The starting design is an antibody Fv modelled against the putative lipoprotein MAH_0816 of Mycobacterium avium subsp. hominissuis. Its heavy chain lies across several strands of the target, while its light chain meets the adjoining loops.

Target sequence: CSSRSASAVSSTATVTVDGKDSTMHIVKCTQLEWYRMINIGSDFAGAKIVIDQRAHPVTAESVRIQNLNGFTGMYSRGGDGNADLRLSGDKFTITGTAHGYKADKPGDAATATFKIVTAC

Starting design: VH: QVQLVQSGAEVKKPGASVKVSCKASGYTFIESVHNWVRQAPGQGLEWMGWIFLDFGMINYAQKVQGRVTMTADTSTSTAYMDLRSLRSDDTAVYYCARTYIVDGSSYIDVWGQGTTVTVSS VL: DIVMTQTPLSLSVTPGQPASISCKSSQSLLDSNGNTYLYWYLQKPGQPPQLLIYKVSNRASGVPDRFSGSGSGTDFTLKISRVEAEDVGIYYCMQAGYKPHTFGQGTKVEIK

The two are predicted to dock like this:
Amino acid sequence: CSSRSASAVSSTATVTVDGKDSTMHIVKCTQLEWYRMINIGSDFAGAKIVIDQRAHPVTAESVRIQNLNGFTGMYSRGGDGNADLRLSGDKFTITGTAHGYKADKPGDAATATFKIVTAC
Amino acid sequence: QVQLVQSGAEVKKPGASVKVSCKASGYTFIESVHNWVRQAPGQGLEWMGWIFLDFGMINYAQKVQGRVTMTADTSTSTAYMDLRSLRSDDTAVYYCARTYIVDGSSYIDVWGQGTTVTVSS
Amino acid sequence: DIVMTQTPLSLSVTPGQPASISCKSSQSLLDSNGNTYLYWYLQKPGQPPQLLIYKVSNRASGVPDRFSGSGSGTDFTLKISRVEAEDVGIYYCMQAGYKPHTFGQGTKVEIK
């Protein structure tokens, strides 16, 4: 989604988990107060990002990954892992690490690196 | 039709807890934000917080943080507000209210009928 | 917390006459993206609040055009061009640009 007030939704994002890319064609952006919220893909496979636009600098509040490269997990600001947000025009690049599990061993804790490139 | 229907009135003693329910219909429950707002007798409106299941986010007003838990059940499209360690100044009508998100805008547009909670010693 | 101060706290209006309600915030509600999350609600007797105006000046669906909102920064106004009997109740401004969301004290509007 590229909306700042009434603009059209962006339709393309790249999510990389442990070096493996997924290209997603469904991107939904919403604005809730000072939060920019980005939903990539589907409930079964995708990513959800919350950006705190009142932070200085603007920062990722959370990144949730669902079933990408077999990984399901999350990062939250102040918790385990990390996320770095870069803005270039309307493009968001979010890189970091998240904690969760792998589909083939769901009882075992796992970490994954991620890189998400998307626009609203 | 978009509708929020709340549980019935409660009478509680100080120190007890209350859990108010808010059943939604007529819209996609997970894609909306659900707020709780209270109004003490003869007083104005006080926002308590919201829950947004789509992103796993909850935001509490600092004044009630530590005493309130907001939850929701997508299978029944029902939001809940649990307020603990009740005091007499928690006596109020408790409203749930939906934030609708469209075209880069968000606004609270639909309110439940309210649930009267009376805390008396 | 952002304090929202409404004036007057009470209005008694002859039917068909205009009414104007002021709402002042303790700090600017303009965000870095040019948005101002300022809202007006009407609470009719015995009813929950209902949305009148969102983001300063946008009328909610079904709200008559006799209601208008304006303002910027810290100063906001709700105007009712011709007050009708159904407009009786308590009007609240609310800001949602800062946590916690805060409401003004309310303005009670009555018919003379």

Numbering is sequential along each chain; binder residues are marked heavy or light, and all others belong to the target. Heavy Val33, heavy Trp50 and heavy Phe52 surround Leu32, and heavy Phe55 and heavy Met57 cover Met37 and Val50. Heavy Asp54 pairs with Lys48, while the light chain contacts Glu33, Trp34 and Arg54.

All structures and effects here come from comparing computed models, not from measurement. Each round is judged against the template, the best design so far, and its changes are carried forward only where stated.

## Round 1: heavy Thr99Asp

Heavy Thr99, in CDR-H3, only grazes Leu32. Should the binder carry aspartate here, its predicted affinity falls. The new side chain also just grazes Leu32, while heavy Trp50 loses Tyr35 and light Lys99 loses Trp34. An unpaired charge beside a hydrophobic residue may be the cost.

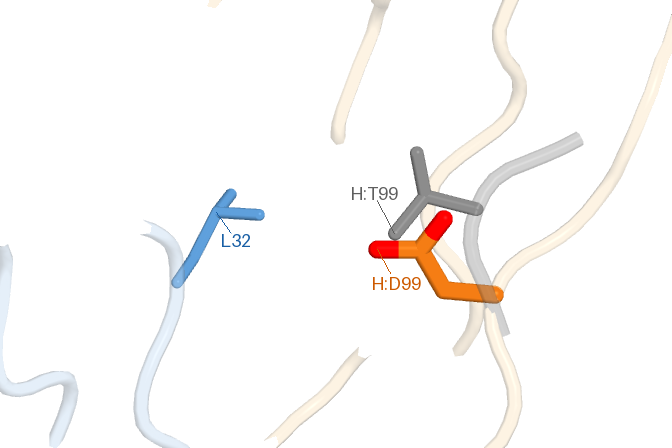
Heavy Thr99Asp beside Leu32, with the old side chain gray, the new one orange and target residues blue. In every panel, a dashed line is a polar contact in that particular model; some don't hold up in repeat predictions, and the text doesn't count them.

## Round 2: heavy Phe55Val

Heavy Phe55, in CDR-H2, rests against Met37, Ile38, Lys48 and Val50. With valine, predicted binding is about unchanged. Valine keeps only Val50, but heavy Ile101 gains Leu32 and Met37, which may offset the missing ring.

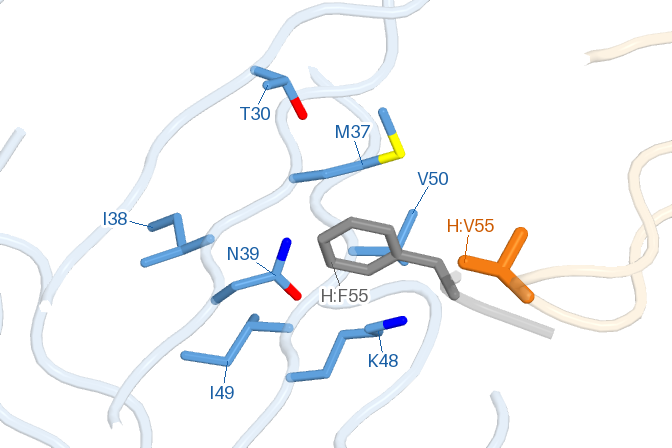
Heavy Phe55Val with Met37, Ile38, Lys48 and Val50.

## Round 3: heavy Gly104Asp

Heavy Gly104, in CDR-H3, has marginal contact with Ser5 and Gln31. Upon the change, the complex is predicted to form more readily, and this design becomes the template. The aspartate makes a salt bridge with Arg36, while heavy Ile101 and heavy Ser106 settle against Leu32. Charge pairing may help, but so may a loop steadied by replacing flexible glycine.

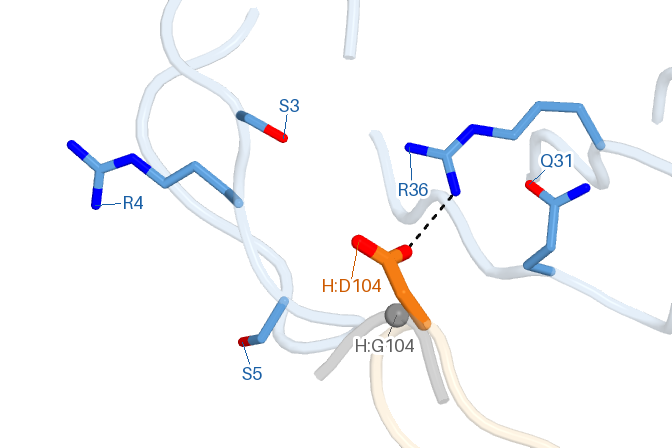
Heavy Gly104Asp with Ser5, Gln31 and Arg36.

## Round 4: light Tyr98Asp

Light Tyr98, in CDR-L3, lies against Arg54. Aspartate makes no appreciable difference to modelled complex formation. It keeps the contact and adds a salt bridge, but heavy Asp104 switches from Arg36 to Arg4, and light Lys55 comes near the like charge of Arg4. These effects may cancel.

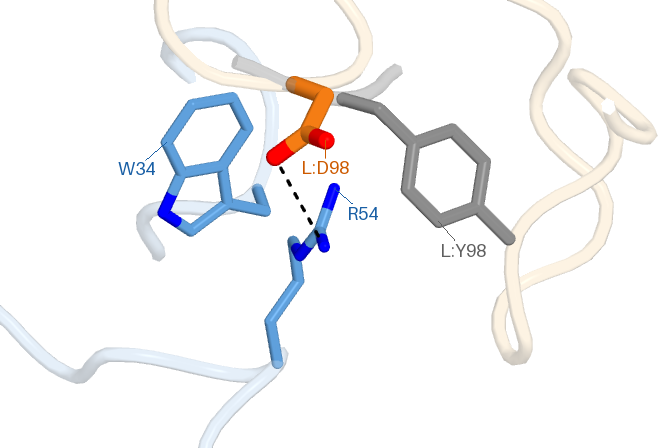
Light Tyr98Asp with Trp34 and Arg54.

## Round 5: heavy Phe55Leu + heavy Met57Val

In CDR-H2, heavy Phe55 covers Met37, Ile38, Lys48 and Val50, and heavy Met57 covers Tyr35, Met37 and Val50. The computed effect of the pair is unfavorable for binding. Leucine retains Met37 and Val50, but valine scarcely reaches the target, and the Arg36 salt bridge disappears. Since heavy position 55 tolerates valine in round 2, shortening the methionine is the likelier cause, though it is not tested alone.

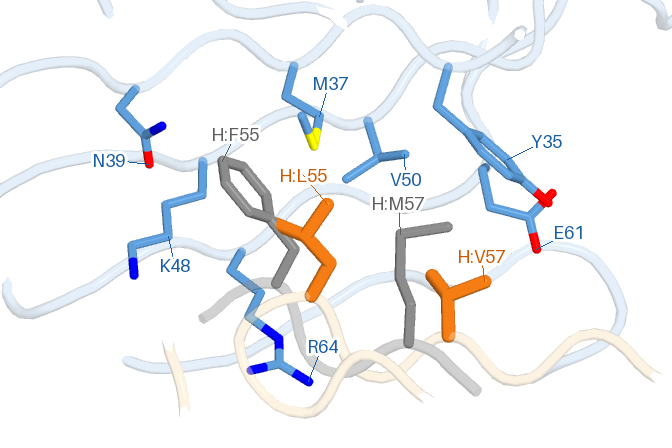
Heavy Phe55Leu + heavy Met57Val with Tyr35, Met37, Lys48 and Val50.

## Round 6: heavy Phe52Leu + light Gly97Ala

Heavy Phe52, in CDR-H2, touches Leu32 and Met37, while light Gly97, in CDR-L3, skims Trp34 and Arg54. Once both changes are in the sequence, expected affinity is unchanged. Leucine keeps only Met37, and the alanine makes a backbone hydrogen bond with Arg54, possibly balancing a small loss with a small gain.

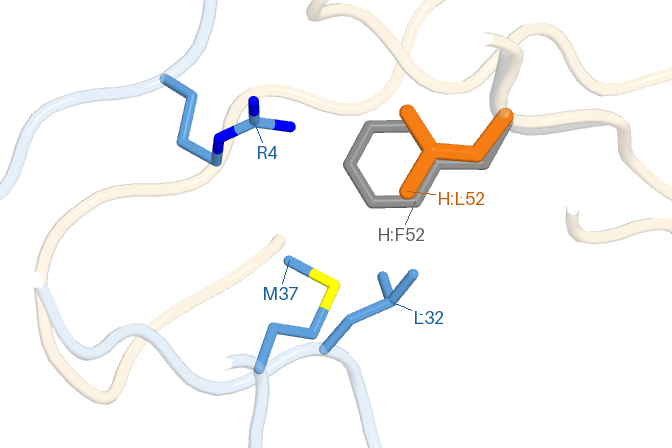
Heavy Phe52Leu with Arg4, Leu32 and Met37.

## Round 7: heavy Asp104Thr + heavy Ser105Asp

In CDR-H3, heavy Asp104 pairs with Arg36 and heavy Ser105 brushes Gln31. Should the binder carry both changes, its predicted affinity holds steady. Neither new residue makes a firm contact, but heavy Asp103 gains hydrogen bonds to Ser7 and the Ser5 backbone. The Arg36 salt bridge thus appears replaceable.

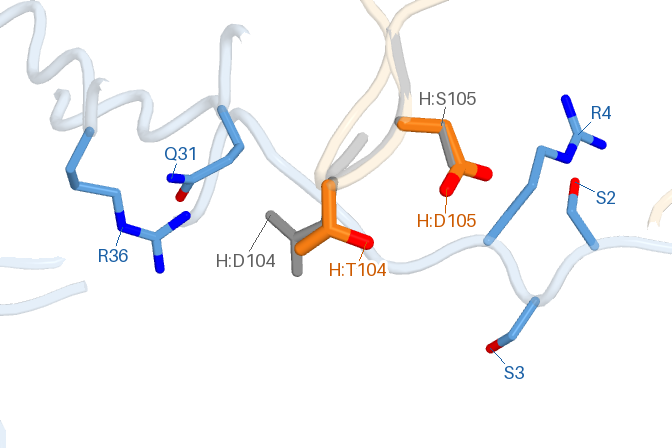
Heavy Asp104Thr + heavy Ser105Asp with Ser2, Ser3, Gln31 and Arg36.

## Round 8: light His101Tyr

Light His101, in CDR-L3, hydrogen-bonds to Glu33. With tyrosine, modelled binding is level with the template. The larger ring preserves the bond and adds packing against Glu33, perhaps offset by contacts lost elsewhere with Trp34, Tyr35 and Arg36.

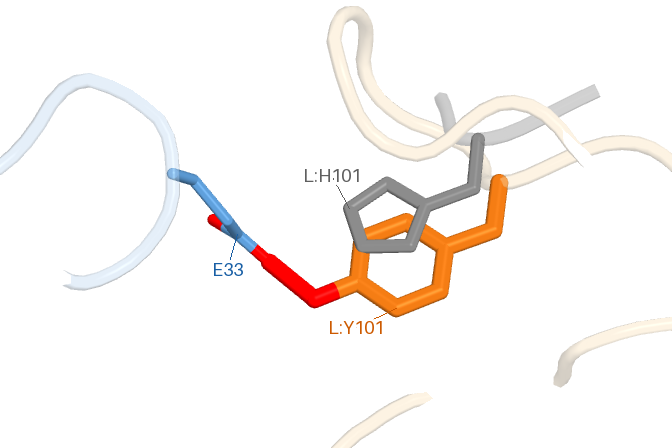
Light His101Tyr beside Glu33.

## Round 9: heavy Asp54Glu

Heavy Asp54, in CDR-H2, holds Lys48 through a salt bridge and a backbone hydrogen bond. Upon its lengthening to glutamate, the complex is predicted to form as readily. The salt bridge survives, with hydrogen bonds now to Asn39 and Arg64, suggesting that either acid fits.

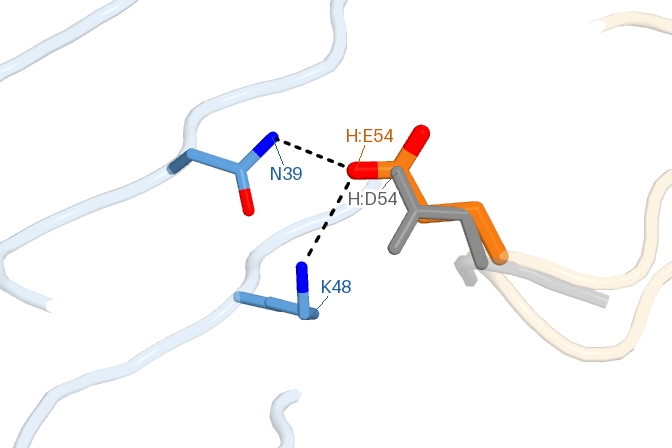
Heavy Asp54Glu with Asn39 and Lys48.

## Round 10: heavy Val33Ala

Heavy Val33, in CDR-H1, sits against Leu32. Alanine makes no clear difference to predicted complex formation. It largely withdraws from Leu32, while heavy Glu31 gains a salt bridge with Lys28. The valine contact seems either minor or readily compensated.

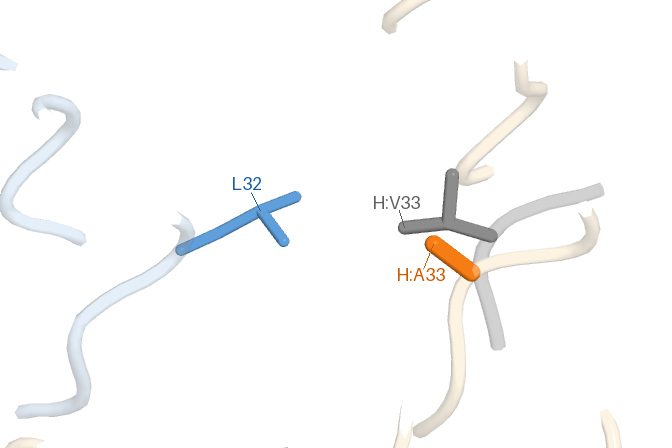
Heavy Val33Ala beside Leu32.

## Round 11: heavy Asp103Pro + heavy Asp104Thr

Heavy Asp103 lies loosely by Ala6, Cys29, Thr30 and Gln31, and heavy Asp104 pairs with Arg36. The computed effect of the two changes is neutral for binding. The salt bridge goes, but backbone hydrogen bonds now link the proline to Arg36 and heavy Val102 to Gln31, plausibly standing in for it.

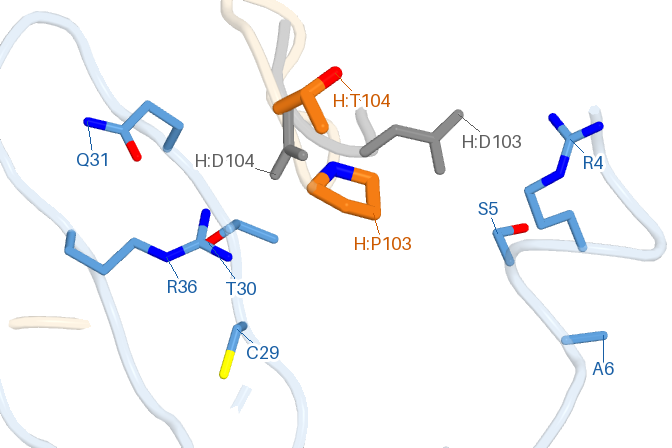
Heavy Asp103Pro + heavy Asp104Thr with Ala6, Thr30, Gln31 and Arg36.

## Round 12: heavy Gly56Glu

Heavy Gly56, in CDR-H2, hardly reaches Arg64. Once glutamate is in place, expected affinity is unchanged. It lies along Arg64 and forms a salt bridge, while the light chain loses packing with Arg54 and Trp34. The new pair may do little more than repay the cost of shedding water.

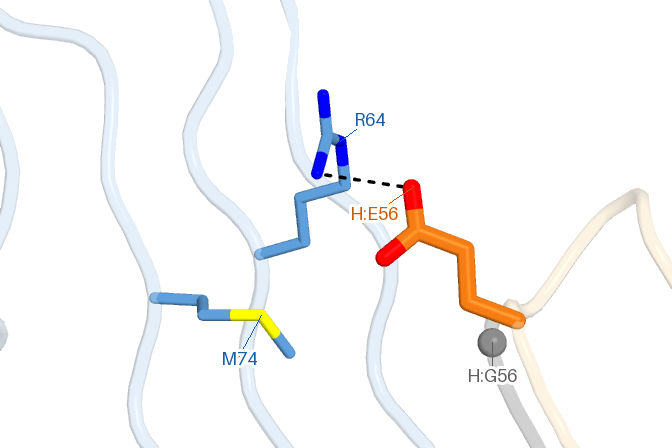
Heavy Gly56Glu with Arg64 and Met74.

## Round 13: heavy Val33Ile

Heavy Val33 contacts Leu32 in the template. Should the binder carry isoleucine instead, its predicted affinity falls. The Leu32 contact remains, but heavy Trp50 loses its hydrogen bond and packing with Glu33, and heavy Ile101 leaves Thr30. Given that alanine is tolerated, the extra methyl group probably crowds its neighbors.

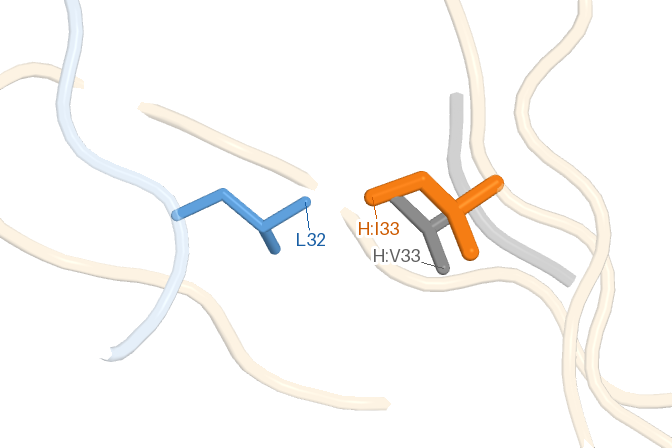
Heavy Val33Ile beside Leu32.

## Round 14: heavy Val33Ser + heavy Ile101Leu

Both original residues touch Leu32, and heavy Ile101, in CDR-H3, also meets Thr30. Predicted binding is unchanged relative to the template. Serine makes little contact, whereas leucine spans Thr30, Gln31 and Leu32. This is consistent with heavy position 33 accepting smaller residues, although the leucine could be compensating.

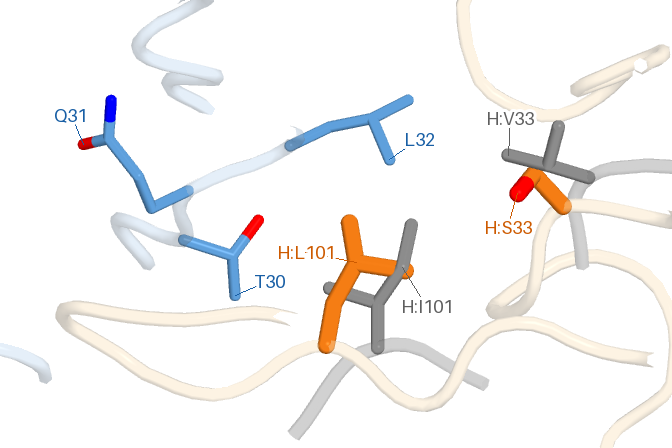
Heavy Val33Ser + heavy Ile101Leu with Thr30, Gln31 and Leu32.

## Round 15: heavy Trp50Met

Heavy Trp50, in CDR-H2, lies against Leu32, Glu33 and Tyr35 and hydrogen-bonds to Glu33. Upon its replacement, the modelled complex probably forms less readily. Methionine finds no stable target contact, presumably because a flexible chain cannot fill the space of the broad indole ring.

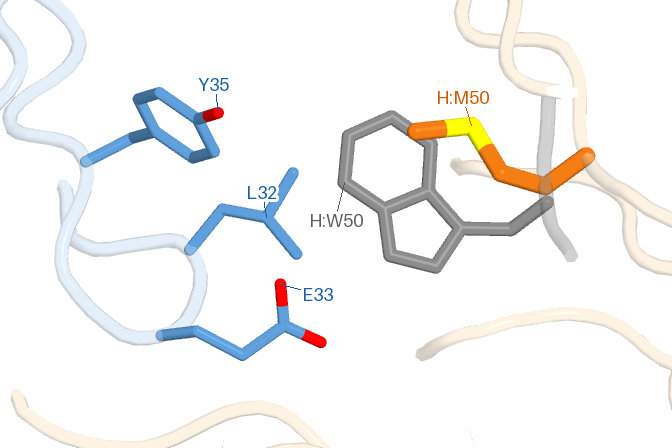
Heavy Trp50Met with Leu32, Glu33 and Tyr35.

## Round 16: light Lys99Tyr

Light Lys99, in CDR-L3, leans on Trp34. The predicted consequence of tyrosine is a slight gain in complex formation, and the change joins the template. Tyrosine keeps Trp34 and hydrogen-bonds to Glu33, so its ring and hydroxyl seem to suit these adjacent aromatic and acidic residues. Elsewhere, heavy Glu31 pairs with Lys28 and light Asp31 with Arg54, but heavy Trp50 loses Glu33 and Tyr35, which may limit the benefit.

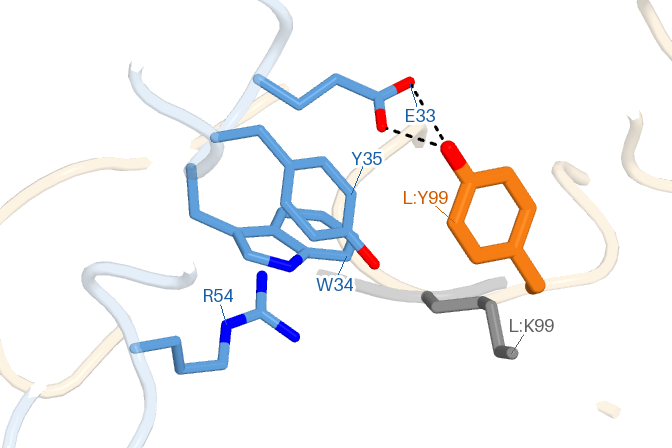
Light Lys99Tyr with Glu33, Trp34, Tyr35 and Arg54.

## Round 17: heavy Val102Thr + heavy Asp103Gly

Neither CDR-H3 residue holds a consistent target contact in the template. The computed effect is slightly favorable for binding, and both changes are carried forward. Threonine bonds backbone to backbone with Gln31, and glycine makes a backbone hydrogen bond with Arg36. The loop may fit the strands better, but neither change is isolated, and similar bonds accompany no gain in round 11, where heavy Asp104 is also replaced.

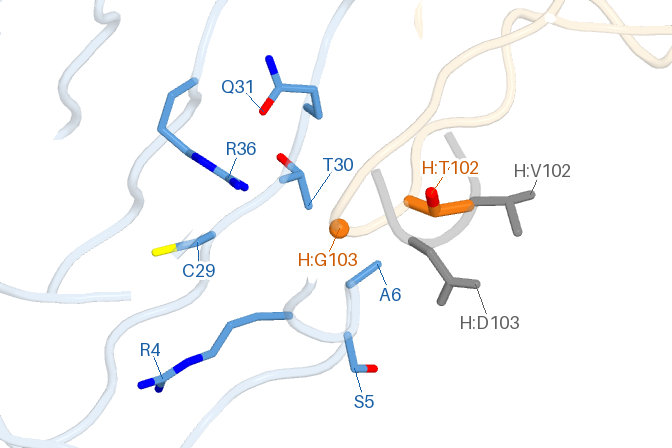
Heavy Val102Thr + heavy Asp103Gly with Thr30, Gln31 and Arg36.

## Round 18: light Ala96His

Light Ala96, in CDR-L3, sits at the fringe of Glu33 and Trp34. Once histidine is in the sequence, expected affinity is slightly lower. It hydrogen-bonds to Glu33, but light Asp31 loses its salt bridge with Arg54 and heavy Met57 leaves Val50. Glu33 already has several partners, so another may not repay the added bulk.

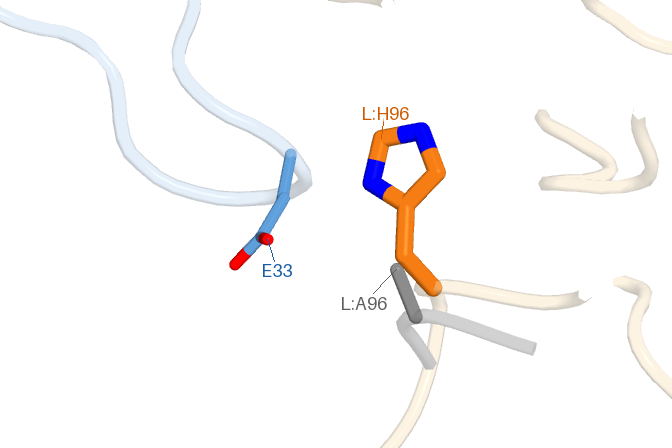
Light Ala96His beside Glu33.

## Round 19: light Gly97Met

Light Gly97 makes a backbone hydrogen bond with Arg54 in this template. Should the binder carry methionine here, its predicted affinity holds steady. The bond persists and the side chain lies against Arg54, but the salt bridge from light Asp31 is lost, perhaps an even exchange.

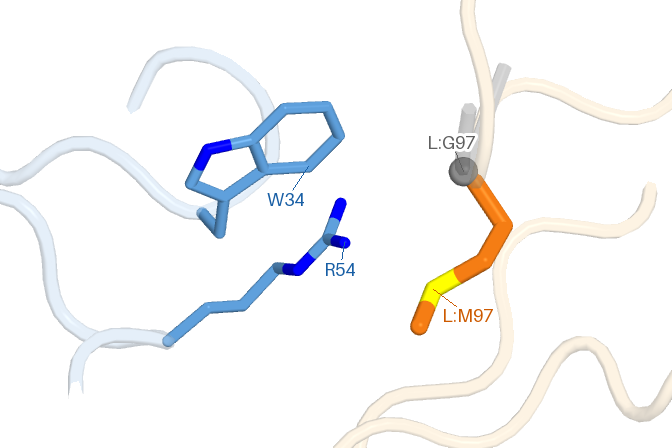
Light Gly97Met with Trp34 and Arg54.

## The resulting design and the target's preferences

The best design is that of round 17, carrying heavy Val102Thr + heavy Asp103Gly + heavy Gly104Asp + light Lys99Tyr. Its predicted binding is far better than that of the start, and its interface is modelled with confidence.

Final design: VH: QVQLVQSGAEVKKPGASVKVSCKASGYTFIESVHNWVRQAPGQGLEWMGWIFLDFGMINYAQKVQGRVTMTADTSTSTAYMDLRSLRSDDTAVYYCARTYITGDSSYIDVWGQGTTVTVSS VL: DIVMTQTPLSLSVTPGQPASISCKSSQSLLDSNGNTYLYWYLQKPGQPPQLLIYKVSNRASGVPDRFSGSGSGTDFTLKISRVEAEDVGIYYCMQAGYYPHTFGQGTKVEIK

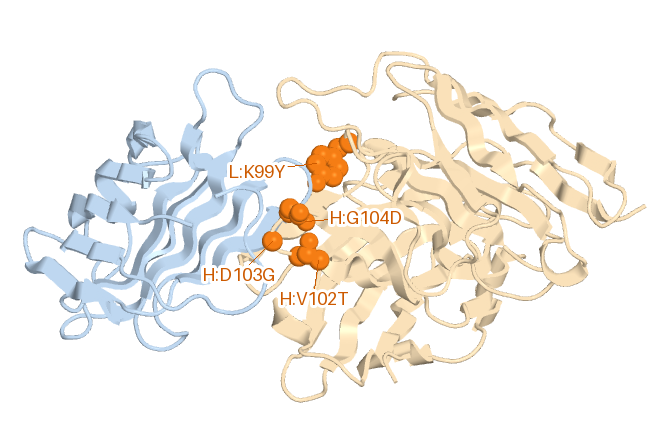
The final complex, with the target pale blue, the binder pale orange and side chains that differ from the start as orange spheres.

The predictions favor hydrophobic cover over Leu32, Met37 and Val50, with tryptophan probably preferred at heavy 50 and, by inference, a long side chain at heavy 57. Heavy 52 and heavy 55 can accept smaller hydrophobic residues, and either acid at heavy 54 pairs with Lys48.

In CDR-H3, they favor a branched hydrophobic residue at heavy 101, followed by threonine, glycine and aspartate, with backbone hydrogen bonds to Gln31 and Arg36. The salt bridge to Arg36 is not among the final contacts and appears dispensable. Around Glu33 and Trp34, they favor tyrosine at light 99 and accept either histidine or tyrosine at light 101.

The models argue against aspartate at heavy 99, added bulk at heavy 33 or light 96, and shrinking heavy 55 and heavy 57 together. New salt bridges from light 98 or heavy 56 bring no predicted gain, so each added contact must be weighed against those lost elsewhere.